# Reading a minibinder's interface with an ArnR1-like winged helix domain

The starting design was an 87-residue helical minibinder that rested its second and third helices against the target, an ArnR1-like winged helix-turn-helix domain-containing protein from Vulcanisaeta.

Target sequence: MYRKKPRTRVEIYADILLSLDKMGSCDKLSRLAMMVGVPYDRLIRYLNELKNLGLIRWEPYSGVYLTRKGLETLINAQSNRDNLVLILTEISQSVKTVT

Starting design: MKKKTRRKLIENLKKALEVLEAGENPDLEEVAMHLGMAIQALSDDGLDDSDPDAREIRRLYKQAILNAENKPKARAYIKKALKIAQQ

Binder helix 2 lay along target K22 to D27, also reaching target R31 and Y65. Helix 3 and the following loop met target D21 and the helical face bearing R68, L71, E72 and I75. All structures and binding outcomes here come from computation, and none was measured. Each design was made from, and compared with, the best design so far.

## The target loop and its neighboring helices

The first design combined Q40M and S43I. Binder Q40 had hydrogen-bonded to target S25 and D27 and, backbone to backbone, to M23. Binder S43 had bonded to the target K22 backbone and rested against M23. The result was a large predicted loss, with no reliable placement of the binder. Neither new side chain can hydrogen-bond, which may have left this polar patch without partners.

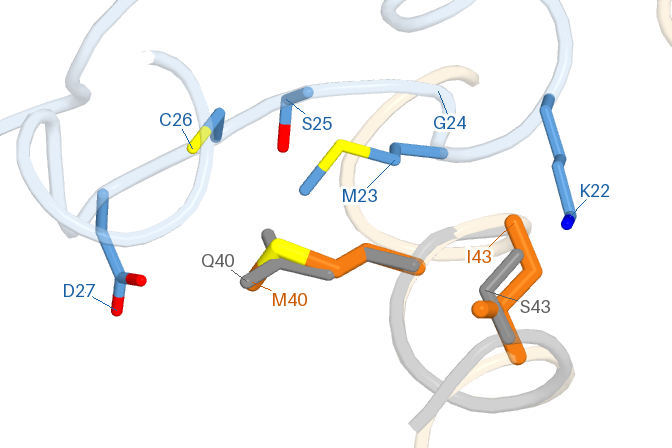
Q40M and S43I near target K22 to D27, with old side chains in gray, new ones in orange and target residues in blue. Each close-up shows one of several predicted models, with close polar atoms joined by dashes; the discussion ignores those that don't recur across predictions.

K62M and I65V came next. Binder K62 had formed a salt bridge with target D21 and lain against L71, while binder I65 had contacted target R68 and L71. The pair was predicted to weaken binding. Both new residues kept the packing contacts, but methionine could not make the salt bridge. That lost charge was a likely cause, though the smaller valine may have contributed.

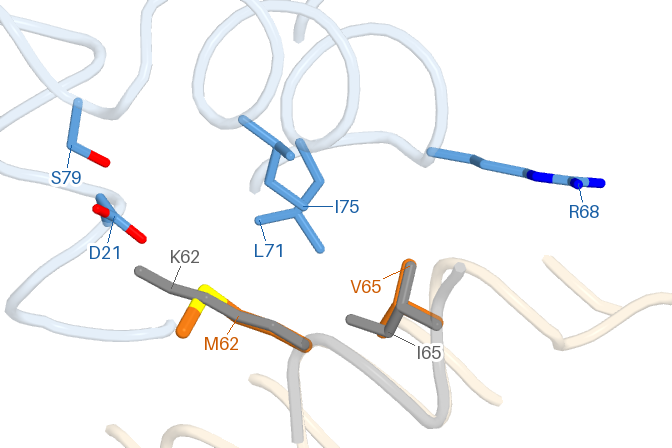
K62M and I65V beside target D21, R68 and L71.

Another design carried L28I, D44F and K62I. Binder L28 had grazed target R68, while binder D44 and K62 had paired with target R31 and D21. It ranked far lower, and its binding arrangement was uncertain. Replacing two charged partners with hydrophobic groups probably cost too much at once.

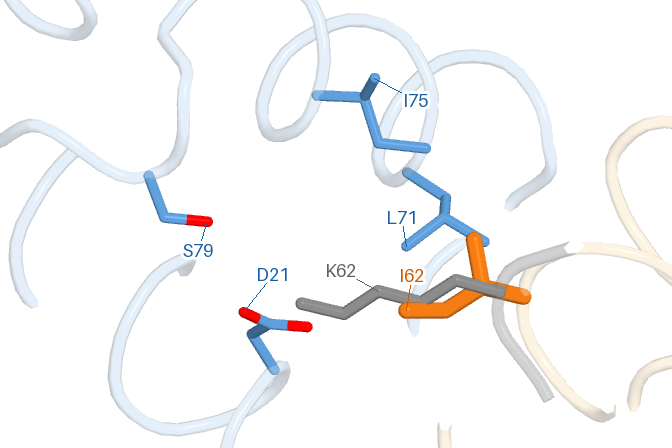
K62I near target D21, L71 and I75.

E29D, R58F and Y61E changed peripheral residues: binder E29 had brushed target R57 and Y65, binder R58 target K22, and binder Y61 target G24. Together they were predicted to be deleterious. The new D29 touched target R57 and T67 and bonded to the R68 backbone, while positions 58 and 61 made no lasting contact. Binder D27 gained a salt bridge to target R57, but binder Q40 lost its bonds to target M23 and D27. Gains at one edge apparently did not repay losses along the loop.

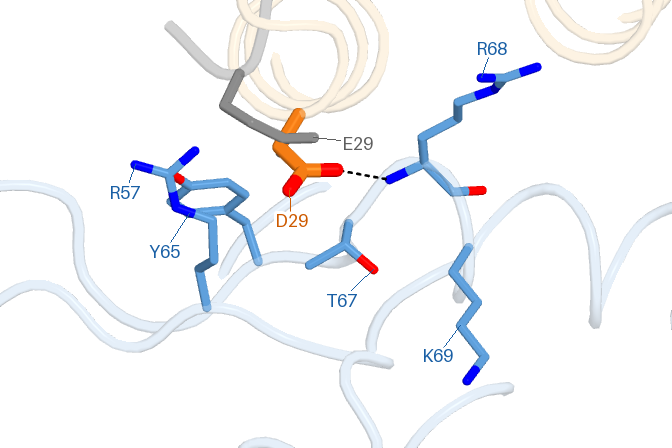
E29D among target R57, T67 and R68.

## Helix 2 between the target's strands and loop

L28I, G36Y and N67Y were tried together. Binder L28 had only skimmed target R68, binder G36 had sat lightly against target M23 to S25, and binder N67 had no regular partner. The combination was predicted to be neutral and was not kept. The new Y36 packed against target G24, Y65 and L66, while positions 28 and 67 stayed clear. There seemed to be room for a ring at 36, although the added contact brought no net gain.

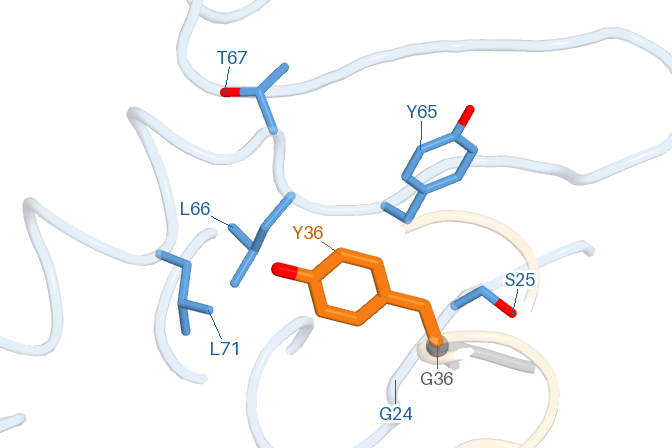
G36Y beside target G24, Y65 and L66.

E29L and D44E altered binder E29, lightly touching target R57 and Y65, and binder D44, the partner of target R31. This design ranked lower. Its L29 lay against target R57 and made a backbone hydrogen bond with Y65, but its E44 lost the salt bridge and approached target D27. The longer acid may have traded attraction for repulsion.

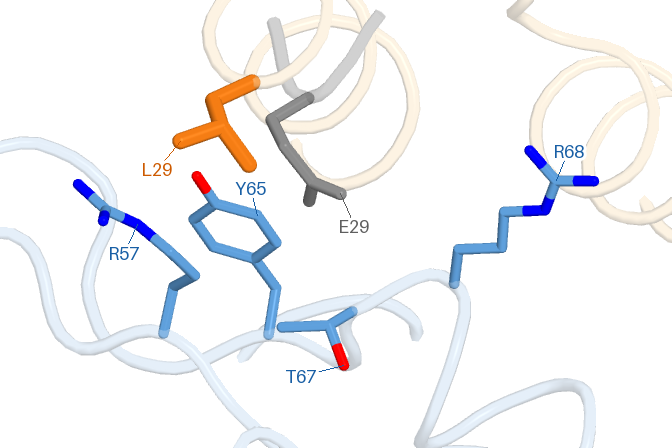
E29L near target R57 and Y65.

I39L, Q40G and L66G affected binder I39's contact with target G24, Q40's hydrogen bonds to the target loop, and binder L66's packing against target E72 and I75. A large loss was predicted, and no dependable complex emerged. Glycine removes side-chain contacts and tends to destabilize helices, so both binder helices may have suffered.

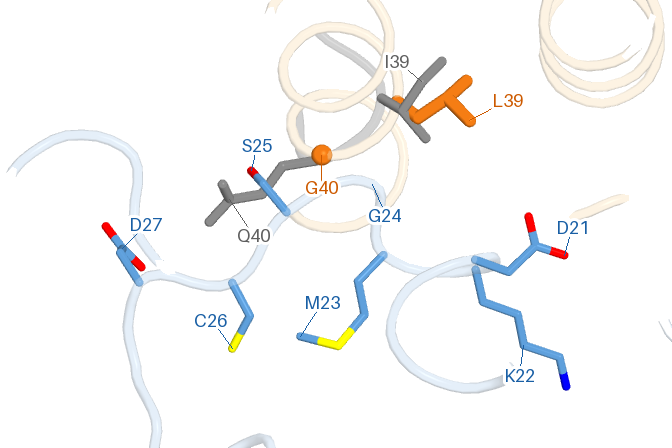
Q40G and I39L along target M23 to D27.

The next substitutions were M37L, Q40K and D49E. Binder M37 had grazed target S25, Q40 had bonded to target M23, S25 and D27, and binder D49 had no persistent contact. They were predicted to strengthen binding, and all three were carried forward in the new best design so far. The new K40 lay against target S25 and formed a salt bridge with D27, while positions 37 and 49 remained marginal or out of contact. Binder M33 also reached target S62, and binder S43 bonded to the target M23 backbone. The charge pair was the likeliest explanation, though it was not tested alone.

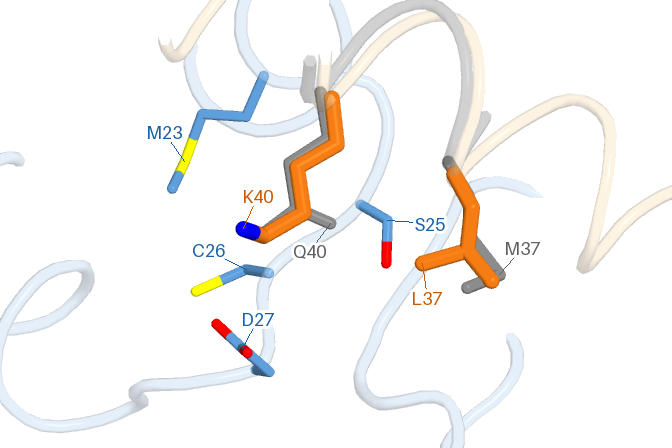
Q40K and M37L near target S25 and D27.

## Charged contacts and packing across both helices

K40L and E69Q replaced the binder's partners in salt bridges with target D27 and R68, respectively. The design ranked below the best so far. Its L40 touched target S25 and D27 and made a backbone bond with M23, and its Q69 still touched target R68. With both residues in contact but uncharged, the missing attraction probably mattered.

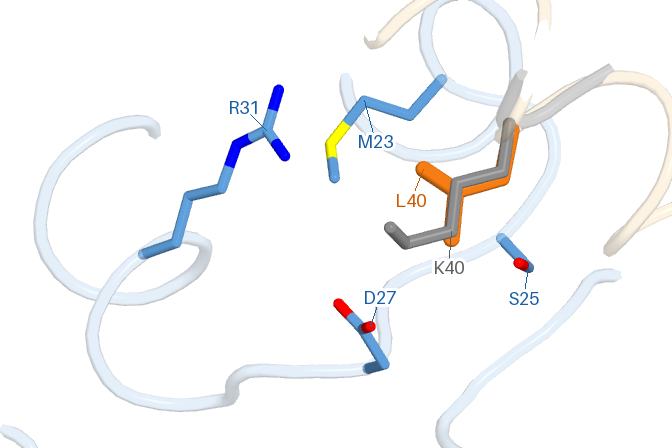
K40L beside target M23, S25 and D27.

I39L and Y61L changed binder I39, which rested on target G24, and binder Y61, which brushed target G24 and L71. The outcome was a predicted loss. Neither leucine held a contact, and the binder shifted, pulling its M33 off target S62 and Y65. The original shapes may have helped seat the helices.

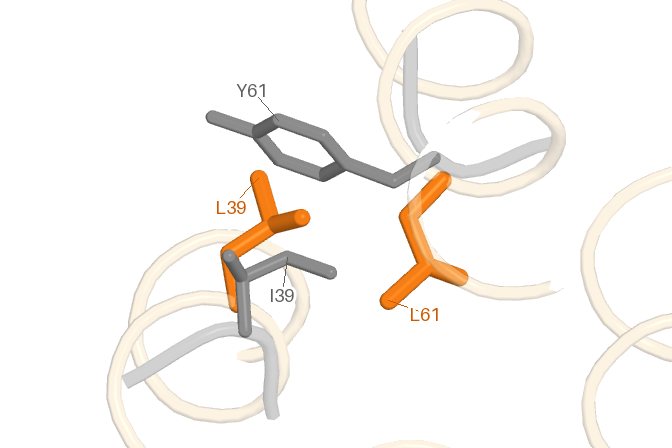
I39L and Y61L, with the old binder overlaid on the new pose and no target residue near enough to draw.

D44E, K62N and E69A followed. Binder D44 by now had no stable partner, binder K62 engaged target D21 and L71, and binder E69 paired with target R68. The set was predicted to weaken binding. Its N62 touched target I75 instead, while positions 44 and 69 held no contact. Losing two salt bridges was a plausible cause, alongside altered packing of helix 2.

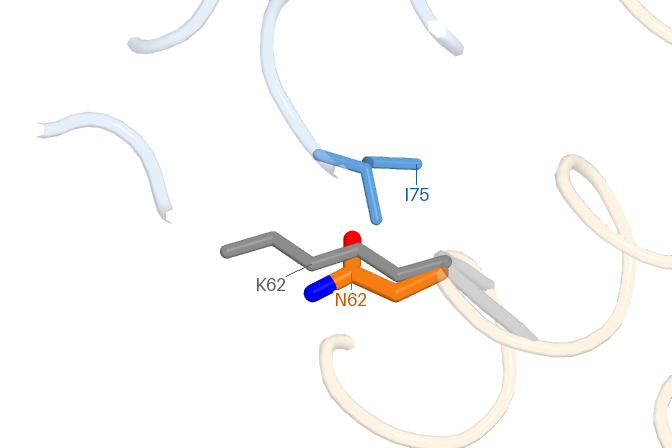
K62N near target I75, with the old binder overlaid on the new pose.

K40Q restored the starting residue in place of the lysine contacting target S25 and D27, and Y61I replaced the tyrosine skimming target G24 and L71. This pair ranked lower. The glutamine made only a backbone bond with target M23, and the isoleucine had no steady partner. That fitted a preference for positive charge at 40, although position 61 could share responsibility.

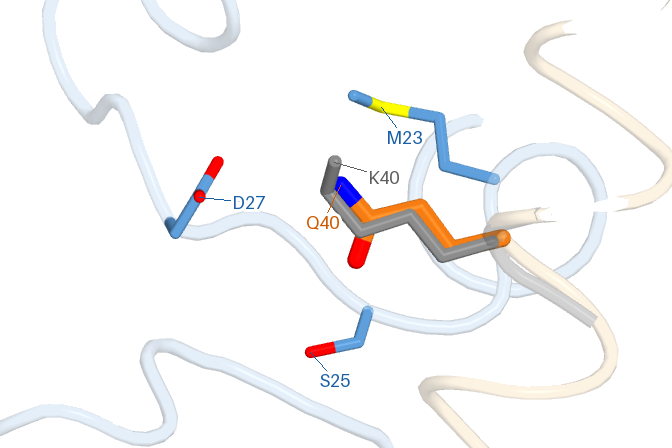
K40Q near target M23, S25 and D27.

Three leucines entered through E29L, I39L and I65L. Binder E29 now formed a salt bridge with target R57, despite lying near target E59. Binder I39 touched target G24, and I65 touched target R68 and L71. The substitutions were predicted to be deleterious. Those target residues other than E59 all stayed in contact, and position 65 added target T67, but the salt bridge was gone. Extra packing apparently could not replace it.

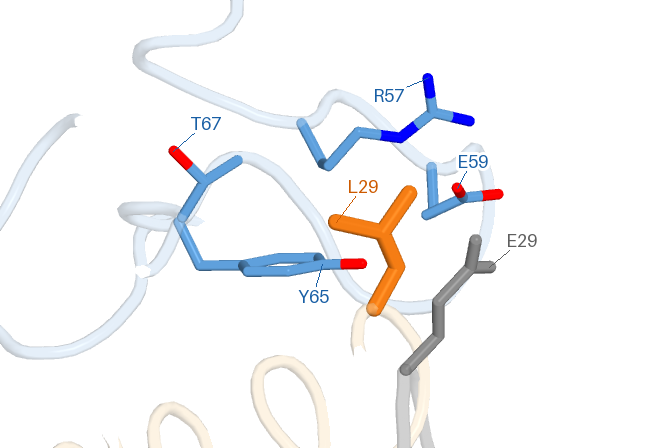
E29L among target R57, E59 and Y65.

A41V and S43P changed binder A41, which had no lasting target contact, and S43, which bonded to the target K22 and M23 backbones. A loss was predicted. Neither new residue engaged the target, and binder K40 lost its salt bridge. Proline lacks both serine's hydroxyl and a backbone NH, so it may have distorted helix 2.

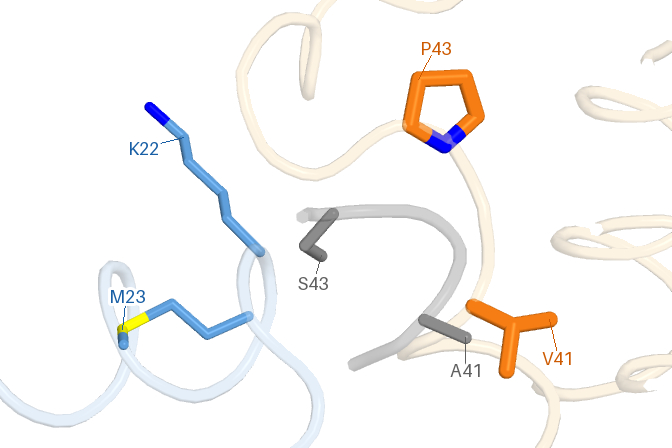
S43P and A41V near target K22 and M23.

E29W, I65Y and L66Y replaced the binder's partner for target R57 and the two residues covering target R68, L71, E72 and I75. The design ranked far lower, with no trustworthy docked structure. Three large rings may have crowded the interface, but their individual effects could not be separated.

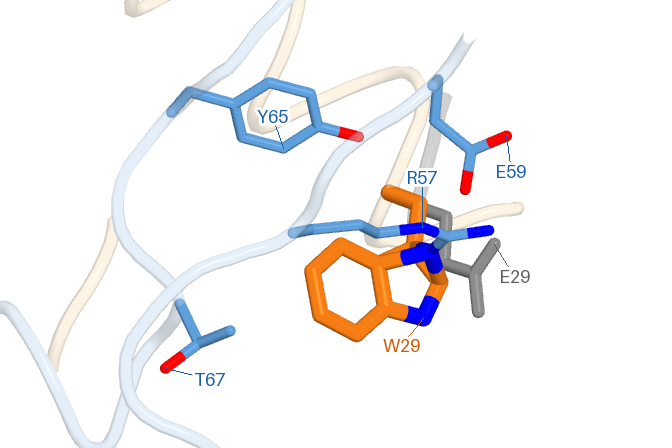
E29W near target R57, E59 and Y65.

K62E and I65L revisited binder K62, paired with target D21, and I65, lying against target R68 and L71. They were predicted to weaken binding. The leucine kept both contacts, whereas the glutamate, though touching target L71 and I75, put a negative charge near D21. Repulsion was the likely problem.

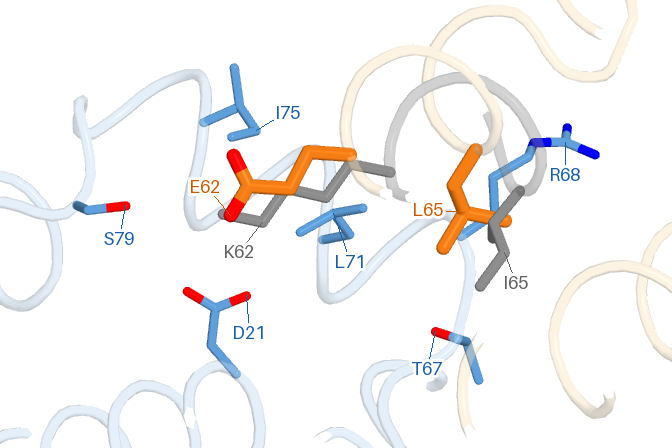
K62E and I65L beside target D21, R68 and L71.

## The target's backbone around G24 and L66

G36H and A41V altered binder G36, just in reach of target G24 and S25, and binder A41, which had no regular partner. The result was a large predicted gain, and both were kept in the new best design so far. H36 hydrogen-bonded to the backbones of target G24 and L66 and packed against target Y65 and L66. Binder V41 stayed out of contact, and binder S43 lost its two hydrogen bonds. Histidine probably helped by bridging loop and strand, where the earlier tyrosine had only packed. An indirect contribution from valine remained possible.

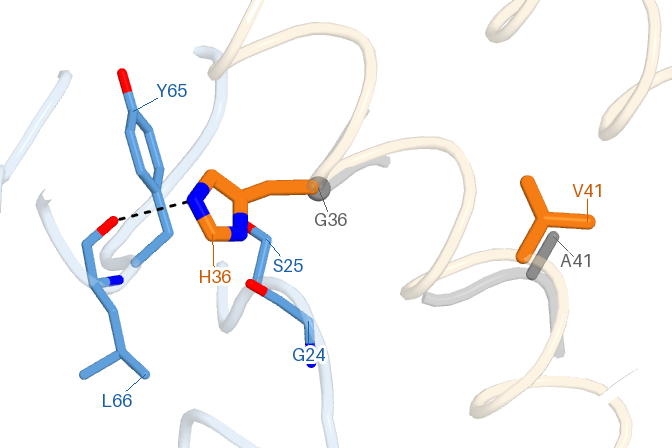
G36H and A41V with target G24, S25, Y65 and L66.

S43V and I65Y changed binder S43, now simply resting on target M23, and I65, against target R68 and L71. The pair was predicted to be strongly deleterious. Valine kept its contact, and tyrosine added packing on target T67 and bonds to the target L66 and R68 backbones. However, binder M33 lost target Y65, and H36 no longer packed against target L66. The bulky ring may have pried helix 2 from the strand, though valine's part was unresolved.

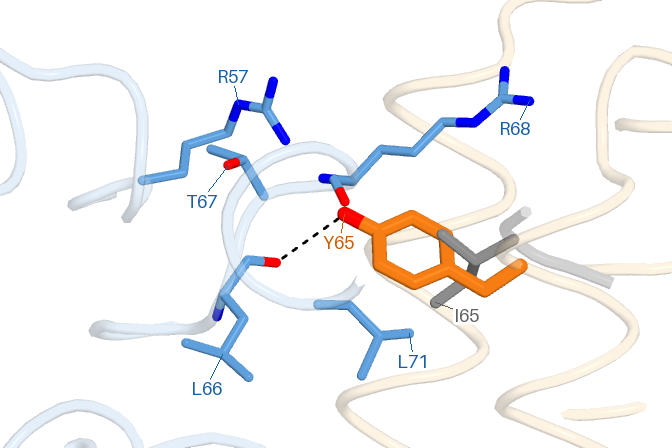
I65Y among target L66, T67, R68 and L71.

## The interface as a whole

The best design overall carried G36H, M37L, Q40K, A41V and D49E. It ranked far higher than the start, with a confidently predicted interface.

Final sequence: MKKKTRRKLIENLKKALEVLEAGENPDLEEVAMHLHLAIKVLSDDGLDESDPDAREIRRLYKQAILNAENKPKARAYIKKALKIAQQ

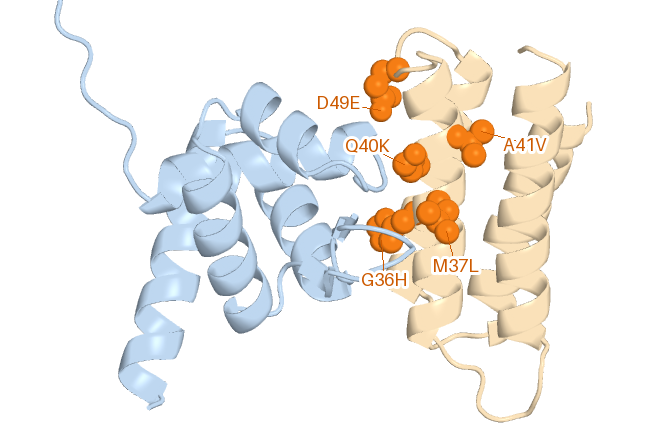
The final complex, with the target in pale blue, the binder in pale orange and side chains differing from the start as orange spheres.

The predictions favored histidine at binder position 36, able to pack and to bond with the target G24 and L66 backbones. Around it they favored complementary charges: binder lysines at 40 and 62 for target D27 and D21, and binder glutamates at 29 and 69 for target R57 and R68.

Packing was best served by binder M33 against target S62 and Y65, I39 against target G24, a small serine at 43 against target M23, and I65 and L66 along the target helix from R68 to I75.

Most substitutions were tested in groups, so the cautions are inferences. The predictions argued against neutralizing or reversing those charges, putting glycine or proline at helical contact positions, swapping either interface isoleucine for leucine, and placing a large ring at binder position 65.